# Antibody swaps against quinol monooxygenase YgiN

The target is bacterial quinol monooxygenase YgiN: MKTMNNTIHIVVELVAQEGKFDEMKDIFSELASATREEKGVISYSFIEDENRKNTLLSVEEWQDEESEKKHWDTPHLKSALKKANEVFASEPIVHKGKKII

The starting antibody Fv, with heavy and light chains each numbered sequentially: VH: QVQLQQSGPRLVRPSQTLSLTCAISGDSGSEGFVYWSWIRQSPSRGLEWLGRTMVRASGLNDYAVSVKSRITVNPDTSRNQFTLQLNSVTPEDTALYYCARTLSASEGGERRLRVYWGQGTLVTVSS VL: QSALTQPASVSGSPGQSITISCTGTSSDVGKLKNVNWYQQHPDKAPKVLLYEDSKRPSGVSSRFSGSKSGNTASLTISGLQAEDQADYHCSSRVKGEPRVFGGGTKLTVL

Structure prediction before any mutation:
Amino acid sequence: MKTMNNTIHIVVELVAQEGKFDEMKDIFSELASATREEKGVISYSFIEDENRKNTLLSVEEWQDEESEKKHWDTPHLKSALKKANEVFASEPIVHKGKKII
Amino acid sequence: QVQLQQSGPRLVRPSQTLSLTCAISGDSGSEGFVYWSWIRQSPSRGLEWLGRTMVRASGLNDYAVSVKSRITVNPDTSRNQFTLQLNSVTPEDTALYYCARTLSASEGGERRLRVYWGQGTLVTVSS
Amino acid sequence: QSALTQPASVSGSPGQSITISCTGTSSDVGKLKNVNWYQQHPDKAPKVLLYEDSKRPSGVSSRFSGSKSGNTASLTISGLQAEDQADYHCSSRVKGEPRVFGGGTKLTVL
């Protein structure tokens, strides 16, 4: 891993329909396994939000912006999003930033 | 400011393909779940959602069942524009067509929906 | 007809409150999800008033409020003003369709 000021940090808020949270977790567990094999991923995990029902947060670190952009064209992300469309309660929200602390 | 400018023919003959273009300016558009959509409006049917494409994930399209067999929404992210193609049109496809851009964003810890609309294009289908 | 039914028209006087309903037309429509409300003045594109059943975008007055129970959603406009005279549309995700609109409601402020 190279020393980078270009590292991309992402959090995605994902909210499932009532009764669909376990399905959503399964979809994104499979996505995480495939995503961790991508060349430019540093870390890729999902945490359960303790304060909001049916809510997952992705916590992602990418080597650079190009790697994160290529992720959006992968078959495993497209497959996951197609399945997740049936279980999302609302559109996901993406937070993109840089690490400062 | 985000602006959507529509273009395309206003008269289309029955059985032909209706094709409209929506060009987007002022949009940094690449960071989230951004959708580009087509909606139409007529006196007899009111507003009708036709379909959308997810900008960052090409090929992820959703279409209304009533037009699913005839519609294609094609993004061109290099030109920051997208097209509607509606095949085999009939006079029932006469309508005011709108394009739209939708983003869900977090503002001050609250989800906020931002929707921008094109100016509308009245398309008449007749011989 | 649309999968969602709205009254064709409603009216009220300045200062009054009115409510516009949006109801799934059959049990096959299922539960309404992610209901949006739109205001449309003549010759203008629709404008989002409410989304996700009851949330207001920036710049939308708190006089507009929304609620939902089962397959019925409601838009309430309090303190009616002359500029509220417009068409109002609901939309929802329903079973089998990504998004459908109601037929629209013409609000007249008398």

Every structure and binding outcome here is computed, and none is measured in an experiment.

## Heavy Arg56 and the surrounding heavy-chain loops

Round 1 makes the heavy swaps R56Y + R111N. Heavy Arg56, in CDR-H2, forms a salt bridge with target Glu68 and lies against Trp72. Heavy Arg111, in CDR-H3, hydrogen-bonds to target Ser90 and the Glu91 backbone and rests on Ile93. Predicted binding is sharply reduced, and the variant cannot be placed reliably on the target. Both arginines go at once, so neither can be singled out.

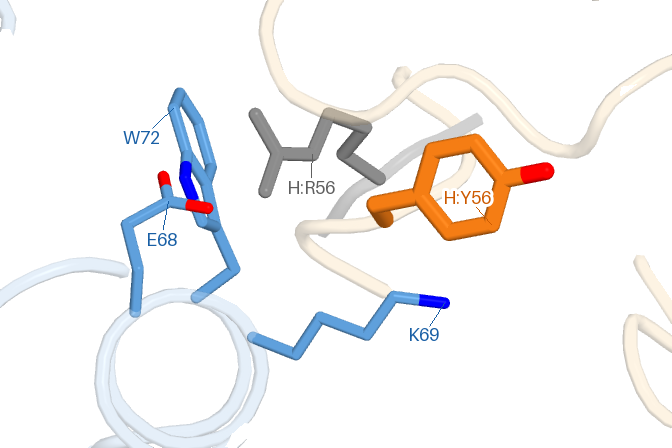
Heavy R56Y is shown near target Glu68, Lys69 and Trp72, with the old side chain gray, the new one orange and target residues blue. Dashes in these pictures mark polar contacts in a single prediction; the discussion ignores those that don't recur across predictions.

Round 2 tries heavy Y35H + R56L. Heavy Tyr35, in CDR-H1, leans on target Glu91 and hydrogen-bonds to it, while heavy Arg56 engages target Glu68 and Trp72. The modelled interface deteriorates badly, leaving no trustworthy pose. Leucine cannot form a salt bridge, and the shorter histidine may fall short of Glu91.

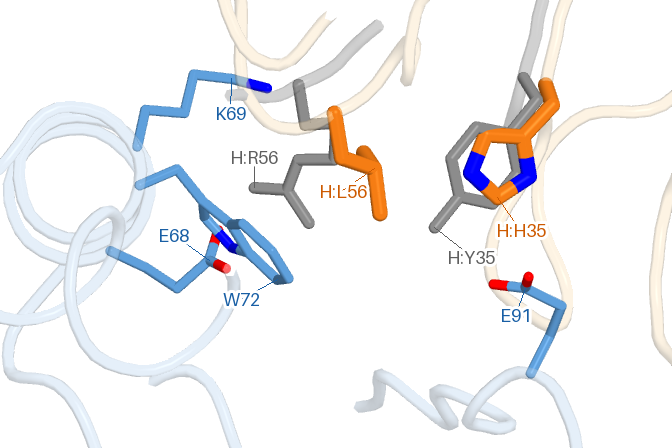
Heavy Y35H + R56L appear with target Glu68, Trp72 and Glu91.

Round 3 tests heavy R56K + R111M, replacing the arginines that face target Glu68 and Trp72 at one site and Ser90, Glu91 and Ile93 at the other. The variant underperforms by a wide margin in silico, and its placement is uncertain. A positive charge at heavy position 56 is not enough in this pairing. Lysine may miss arginine's flat guanidinium group, or methionine's lack of side-chain hydrogen-bond donors may be responsible.

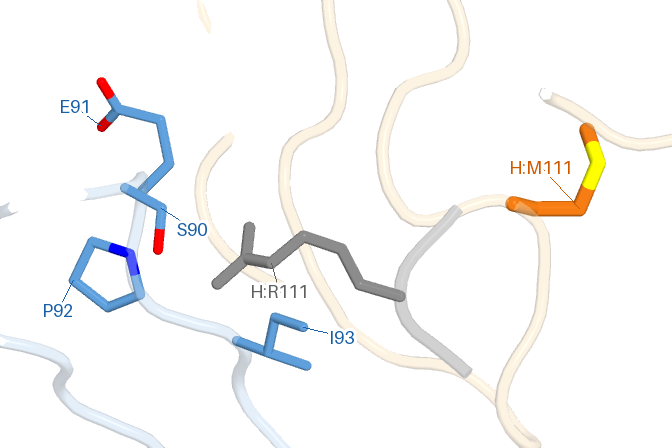
Heavy R111M is overlaid on the parent pose beside target Ser90, Glu91, Pro92 and Ile93.

Round 4 combines heavy F33L + R56S. Besides the arginine at target Glu68 and Trp72, this changes the CDR-H1 ring nestled among target Trp72, Leu81, Pro92 and Val94. The pair is predicted to impair binding severely, and no dependable complex emerges. Leucine probably fills the hydrophobic patch less fully, while serine lacks arginine's reach and charge.

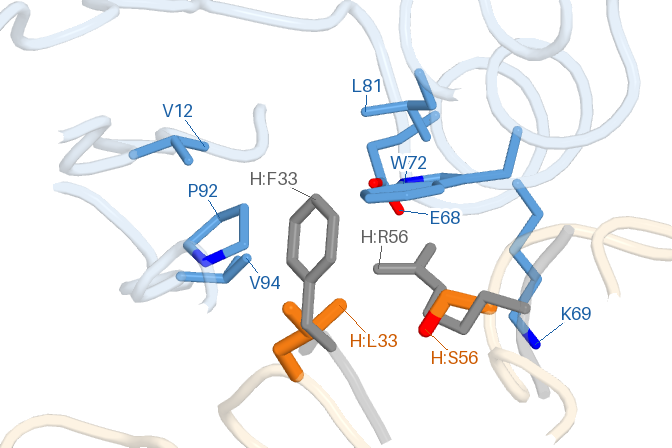
Heavy F33L + R56S are drawn among target Glu68, Trp72, Leu81, Pro92 and Val94.

Round 5 makes heavy R56Q alone, isolating the contacts with target Glu68 and Trp72. Predicted binding is greatly reduced, again without a reliable pose. Glutamine is polar but neutral and shorter, which suggests that the site needs arginine's ability to pair with a carboxylate while lying against an indole ring. Losing heavy Arg56 could by itself account for the earlier outcomes, so they say little about the accompanying swaps.

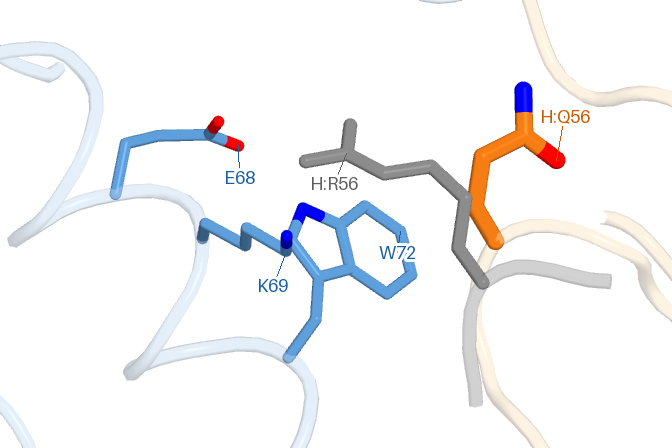
Heavy R56Q sits beside target Glu68, Lys69 and Trp72.

## Around target Lys78, Leu81 and Glu91

Round 6 introduces heavy R52L in CDR-H2, where the arginine hydrogen-bonds to target Asn85 and forms a salt bridge with Glu91. The modelled interface deteriorates. Leucine finds no lasting contact, and heavy Arg111 loses its hydrogen bond to the target Glu91 backbone. A short hydrocarbon side chain seems poorly suited to these polar partners.

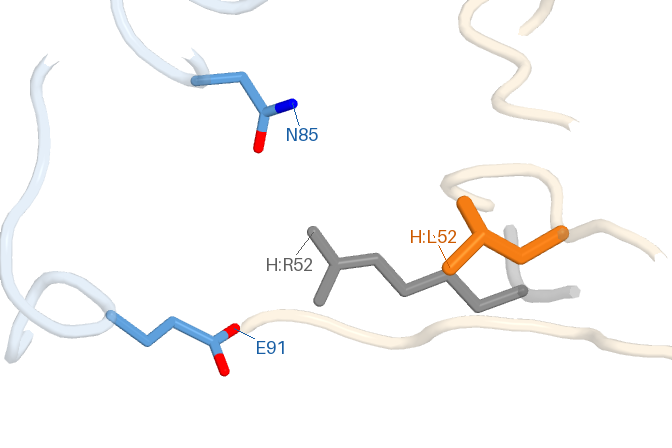
Heavy R52L is shown with target Asn85 and Glu91.

Round 7 applies heavy F33Y + Y35R. The phenylalanine occupies the patch of target Trp72, Leu81, Pro92 and Val94, and the tyrosine hydrogen-bonds to target Glu91. This variant underperforms heavily in silico, with a pose too uncertain to interpret. Burying a new hydroxyl could be costly, as could adding a positive charge near heavy Arg52, but the effects cannot be separated.

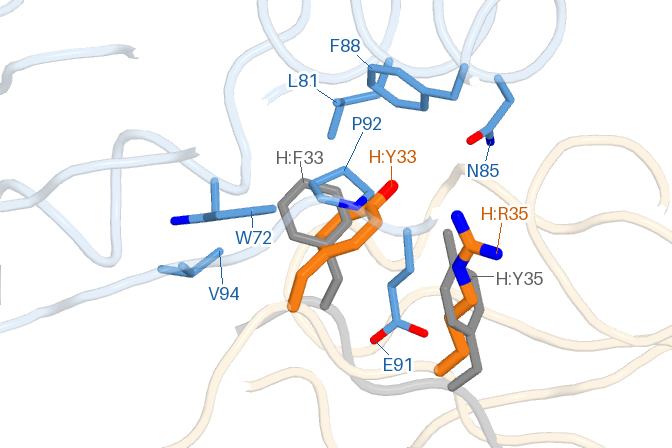
Heavy F33Y + Y35R appear among target Trp72, Leu81, Glu91, Pro92 and Val94.

Round 8 tests heavy L60H, at a CDR-H2 leucine resting against target Lys78 and Leu81. The swap is predicted to impair binding. Histidine keeps the Leu81 contact and touches target Lys82 in place of Lys78. Its polar ring is probably a poorer match for a helix face made of leucine and the hydrocarbon stems of lysines.

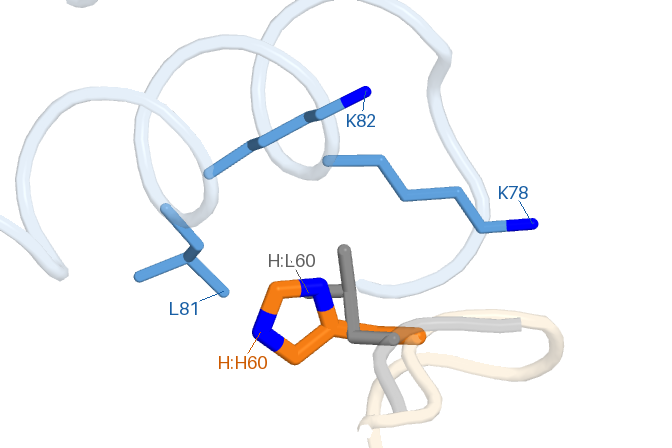
Heavy L60H lies next to target Lys78, Leu81 and Lys82.

Round 9 pairs heavy A57V + light E52Y. The CDR-H2 alanine only grazes target Trp72, Lys78 and Leu81, and the CDR-L2 glutamate just reaches target Ser90. Predicted binding is reduced. Valine settles against Trp72 and Lys78, and heavy Met54 gains contact with Trp72, while tyrosine merely brushes target Ser90 and Glu91. Heavy Tyr35 loses its hydrogen bond to Glu91, and light Arg93 its salt bridge to target Glu86. These polar losses may outweigh the added packing.

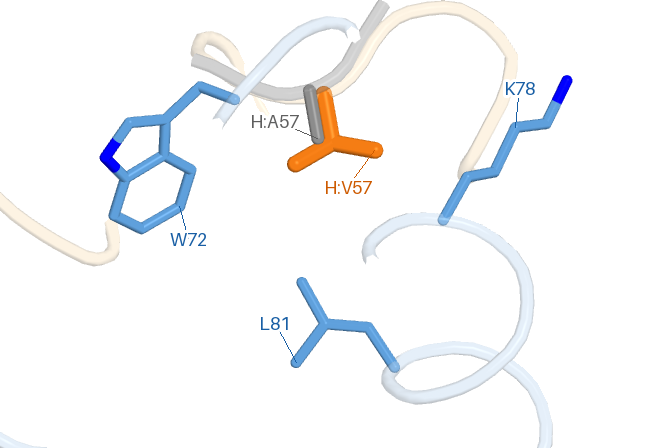
Heavy A57V is drawn with target Trp72, Lys78 and Leu81.

Round 10 makes heavy A57S + light K33R, changing the same loosely engaged alanine and a CDR-L1 lysine that hydrogen-bonds to target Gln17. Predicted binding is improved, and both swaps enter the parent sequence, which until now has been the starting design. Serine hydrogen-bonds to the target Trp72 backbone, while arginine keeps the Gln17 bond and also lies against that residue.

Heavy Met54 now contacts target Trp72, and backbone hydrogen bonds link heavy Ser58 to target Asp73 and heavy Asn61 to target Lys82, although light Arg93 loses its salt bridge to target Glu86. A small hydroxyl may help seat CDR-H2, but either swap could supply the gain.

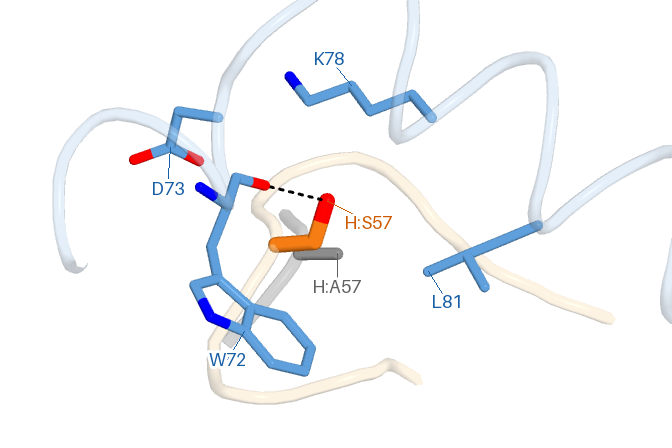
Heavy A57S appears beside target Trp72, Asp73, Lys78 and Leu81.

Round 11 tries heavy L60T + light E52R. In the new parent sequence, the leucine rests on target Leu81 and Lys82, and the glutamate skims target Ser90. The modelled interface deteriorates markedly. Threonine contacts target Lys78 instead, and arginine remains marginal at Ser90. Both backbone bonds gained in round 10 disappear, as does a salt bridge from heavy framework residue Asp62 to Lys82. Since these losses cluster around heavy position 60, the short, branched threonine is the likelier cause.

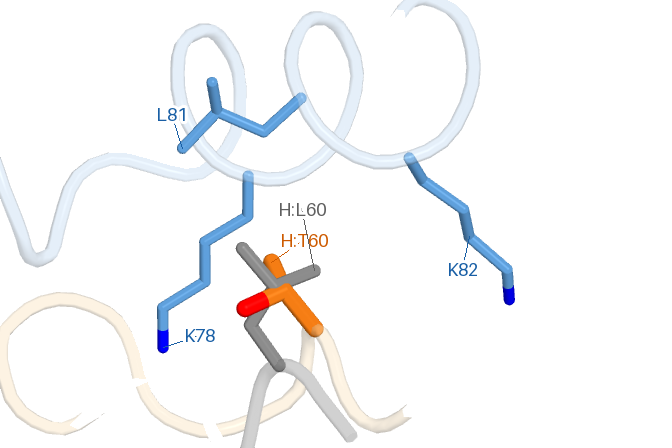
Heavy L60T is shown near target Lys78, Leu81 and Lys82.

## CDR-H3 and the target strand at Ile93

Round 12 combines heavy A105G + light R33K. The CDR-H3 alanine lightly touches target Ile93, and the arginine both hydrogen-bonds to and rests on target Gln17. The variant underperforms the parent sequence in silico. Glycine grazes target Ile93 and Val94, while lysine leaves Gln17 and makes a backbone-to-backbone hydrogen bond with target Ala89. Heavy Leu60 gains contact with target Lys78, but salt bridges from heavy Asp62 to target Lys82 and light Arg93 to target Glu91 vanish. This fits a useful role for light Arg33, though glycine may also loosen CDR-H3.

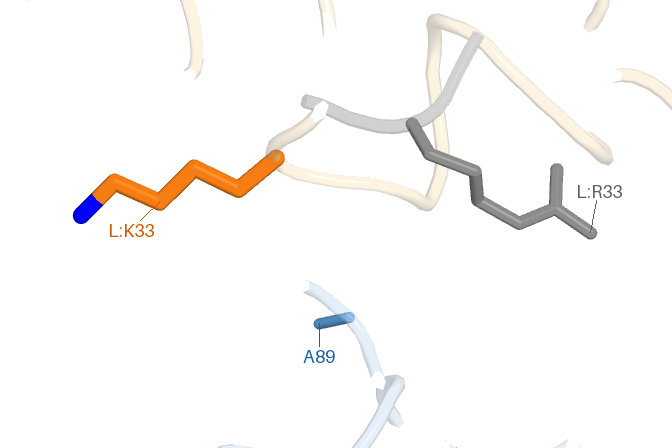
Light R33K is drawn near target Ala89, with the parent antibody overlaid on the variant's pose.

Round 13 tests heavy A105V + S106I. Both original residues have only glancing contact with target Ile93, and the serine also with His95. Predicted binding is strongly reduced. The antibody adopts a different pose, in which isoleucine lies on target Trp72 and valine has no consistent partner. The added hydrophobic bulk may disfavor the original arrangement.

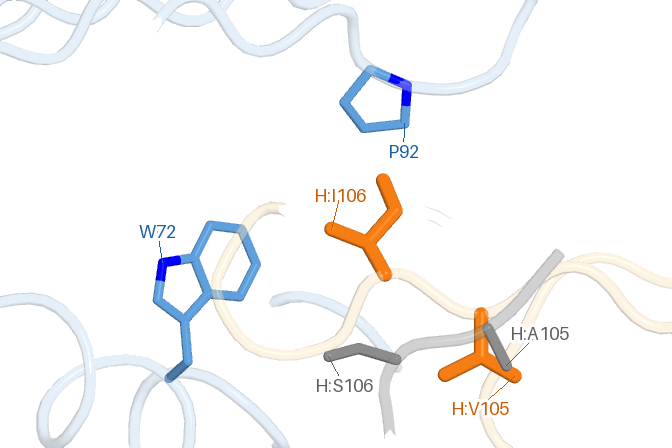
Heavy A105V + S106I appear with target Trp72 and Pro92, the parent antibody superimposed on the variant's pose.

Round 14 makes heavy A105I + R112V. The alanine brushes target Ile93, while the arginine, also in CDR-H3, has no persistent target contact. The modelled interface improves, and both swaps join the parent sequence. Isoleucine still only brushes Ile93, valine finds no partner, and heavy Tyr35 loses its hydrogen bond to target Glu91. The contacts do not explain the gain, though a change in loop shape or charge might.

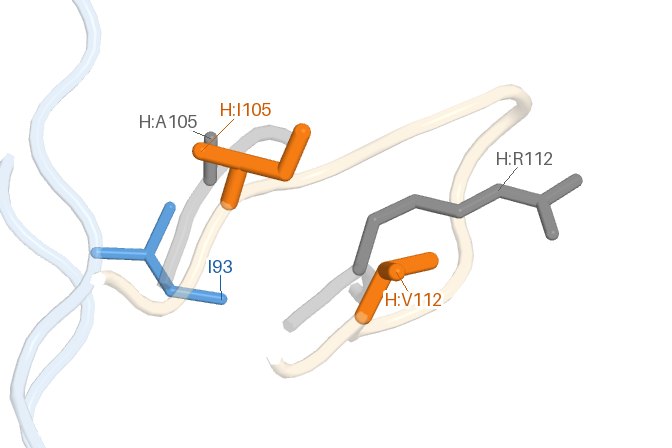
Heavy A105I + R112V are shown with target Ile93.

Round 15 introduces heavy S104F, at a CDR-H3 serine on the fringe of target Glu91, Pro92 and Ile93. The swap is predicted to impair binding. The ring presses against Glu91, and the links from heavy Tyr35 to Glu91 and light Arg93 to target Glu86 return. However, heavy Arg52 loses its hydrogen bond to target Asn85, and heavy Asn61 and Asp62 lose their bonds to target Lys82. Accommodating the ring may shift CDR-H2 along that helix.

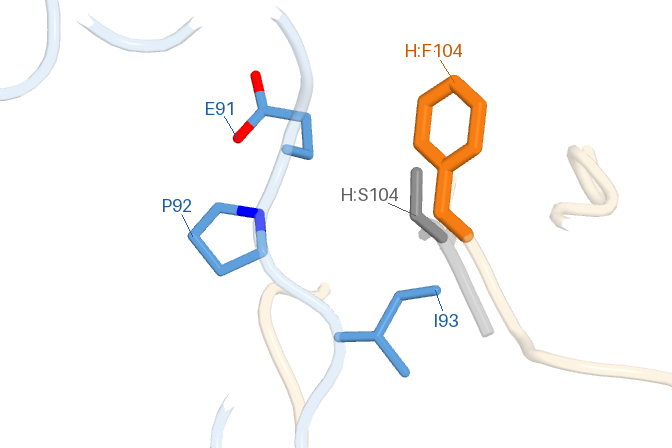
Heavy S104F sits by target Glu91, Pro92 and Ile93.

Round 16 tests heavy R111A. In the parent sequence, this arginine forms a salt bridge with target Glu13, hydrogen-bonds to Ser90 and the Glu91 backbone, and lies along Ile93. Predicted binding is reduced. Alanine retains only a faint contact with Ile93, suggesting that the long, charged side chain makes a contribution of its own.

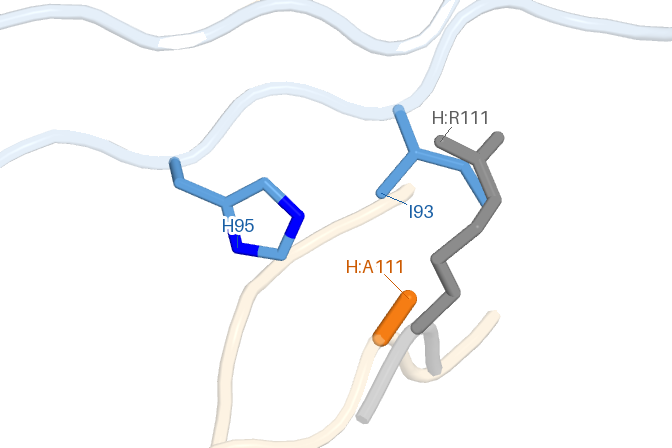
Heavy R111A is shown near target Ile93 and His95, with the parent antibody placed on the variant's pose.

## CDR-H2 at target Trp72 and Leu81

Round 17 makes heavy M54L, at a methionine lying against target Trp72 and Leu81. The variant outperforms the parent sequence in silico, and the swap is kept. Leucine touches both residues more lightly, so added contact is not the explanation. Its less flexible side chain may help hold the loop in shape.

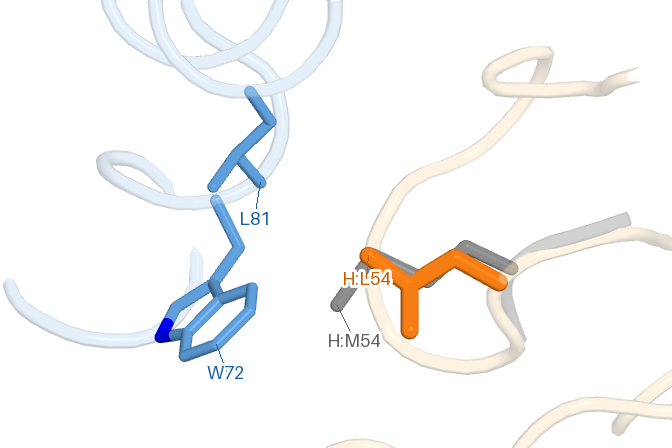
Heavy M54L is drawn beside target Trp72 and Leu81.

## The whole interface

The best design carries heavy M54L + A57S + A105I + R112V and light K33R, and its predicted binding is greatly improved over the start.

Its sequence is: VH: QVQLQQSGPRLVRPSQTLSLTCAISGDSGSEGFVYWSWIRQSPSRGLEWLGRTLVRSSGLNDYAVSVKSRITVNPDTSRNQFTLQLNSVTPEDTALYYCARTLSISEGGERVLRVYWGQGTLVTVSS VL: QSALTQPASVSGSPGQSITISCTGTSSDVGKLRNVNWYQQHPDKAPKVLLYEDSKRPSGVSSRFSGSKSGNTASLTISGLQAEDQADYHCSSRVKGEPRVFGGGTKLTVL

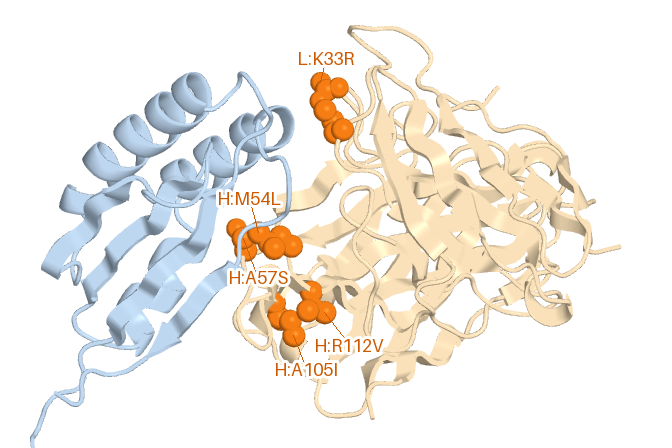
The final complex shows the target in pale blue and the antibody in pale orange, with side chains that differ from the start as orange spheres.

The predictions favor long, positive side chains facing the target's glutamates. Heavy Arg56, at target Glu68 and Trp72, is the costliest to replace among the single swaps. Heavy Arg52 at target Asn85 and Glu91 also matters, as does heavy Arg111 at target Glu13 and the Glu91 backbone. Leucine is preferred at heavy position 60, against the target helix bearing Leu81. Heavy Phe33 covers the neighboring hydrophobic patch and looks worth keeping, although it is never changed alone.

Around this core, the models favor leucine at heavy position 54, a small hydrogen-bonding serine at heavy 57 together with arginine at light 33, and the hydrophobic pair of heavy Ile105 and Val112. They disfavor removing the core arginines, putting polar residues at heavy 60, and adding bulk at heavy 104 or, less certainly, 106. Extra local packing tends not to improve predicted binding when hydrogen bonds and salt bridges are lost elsewhere.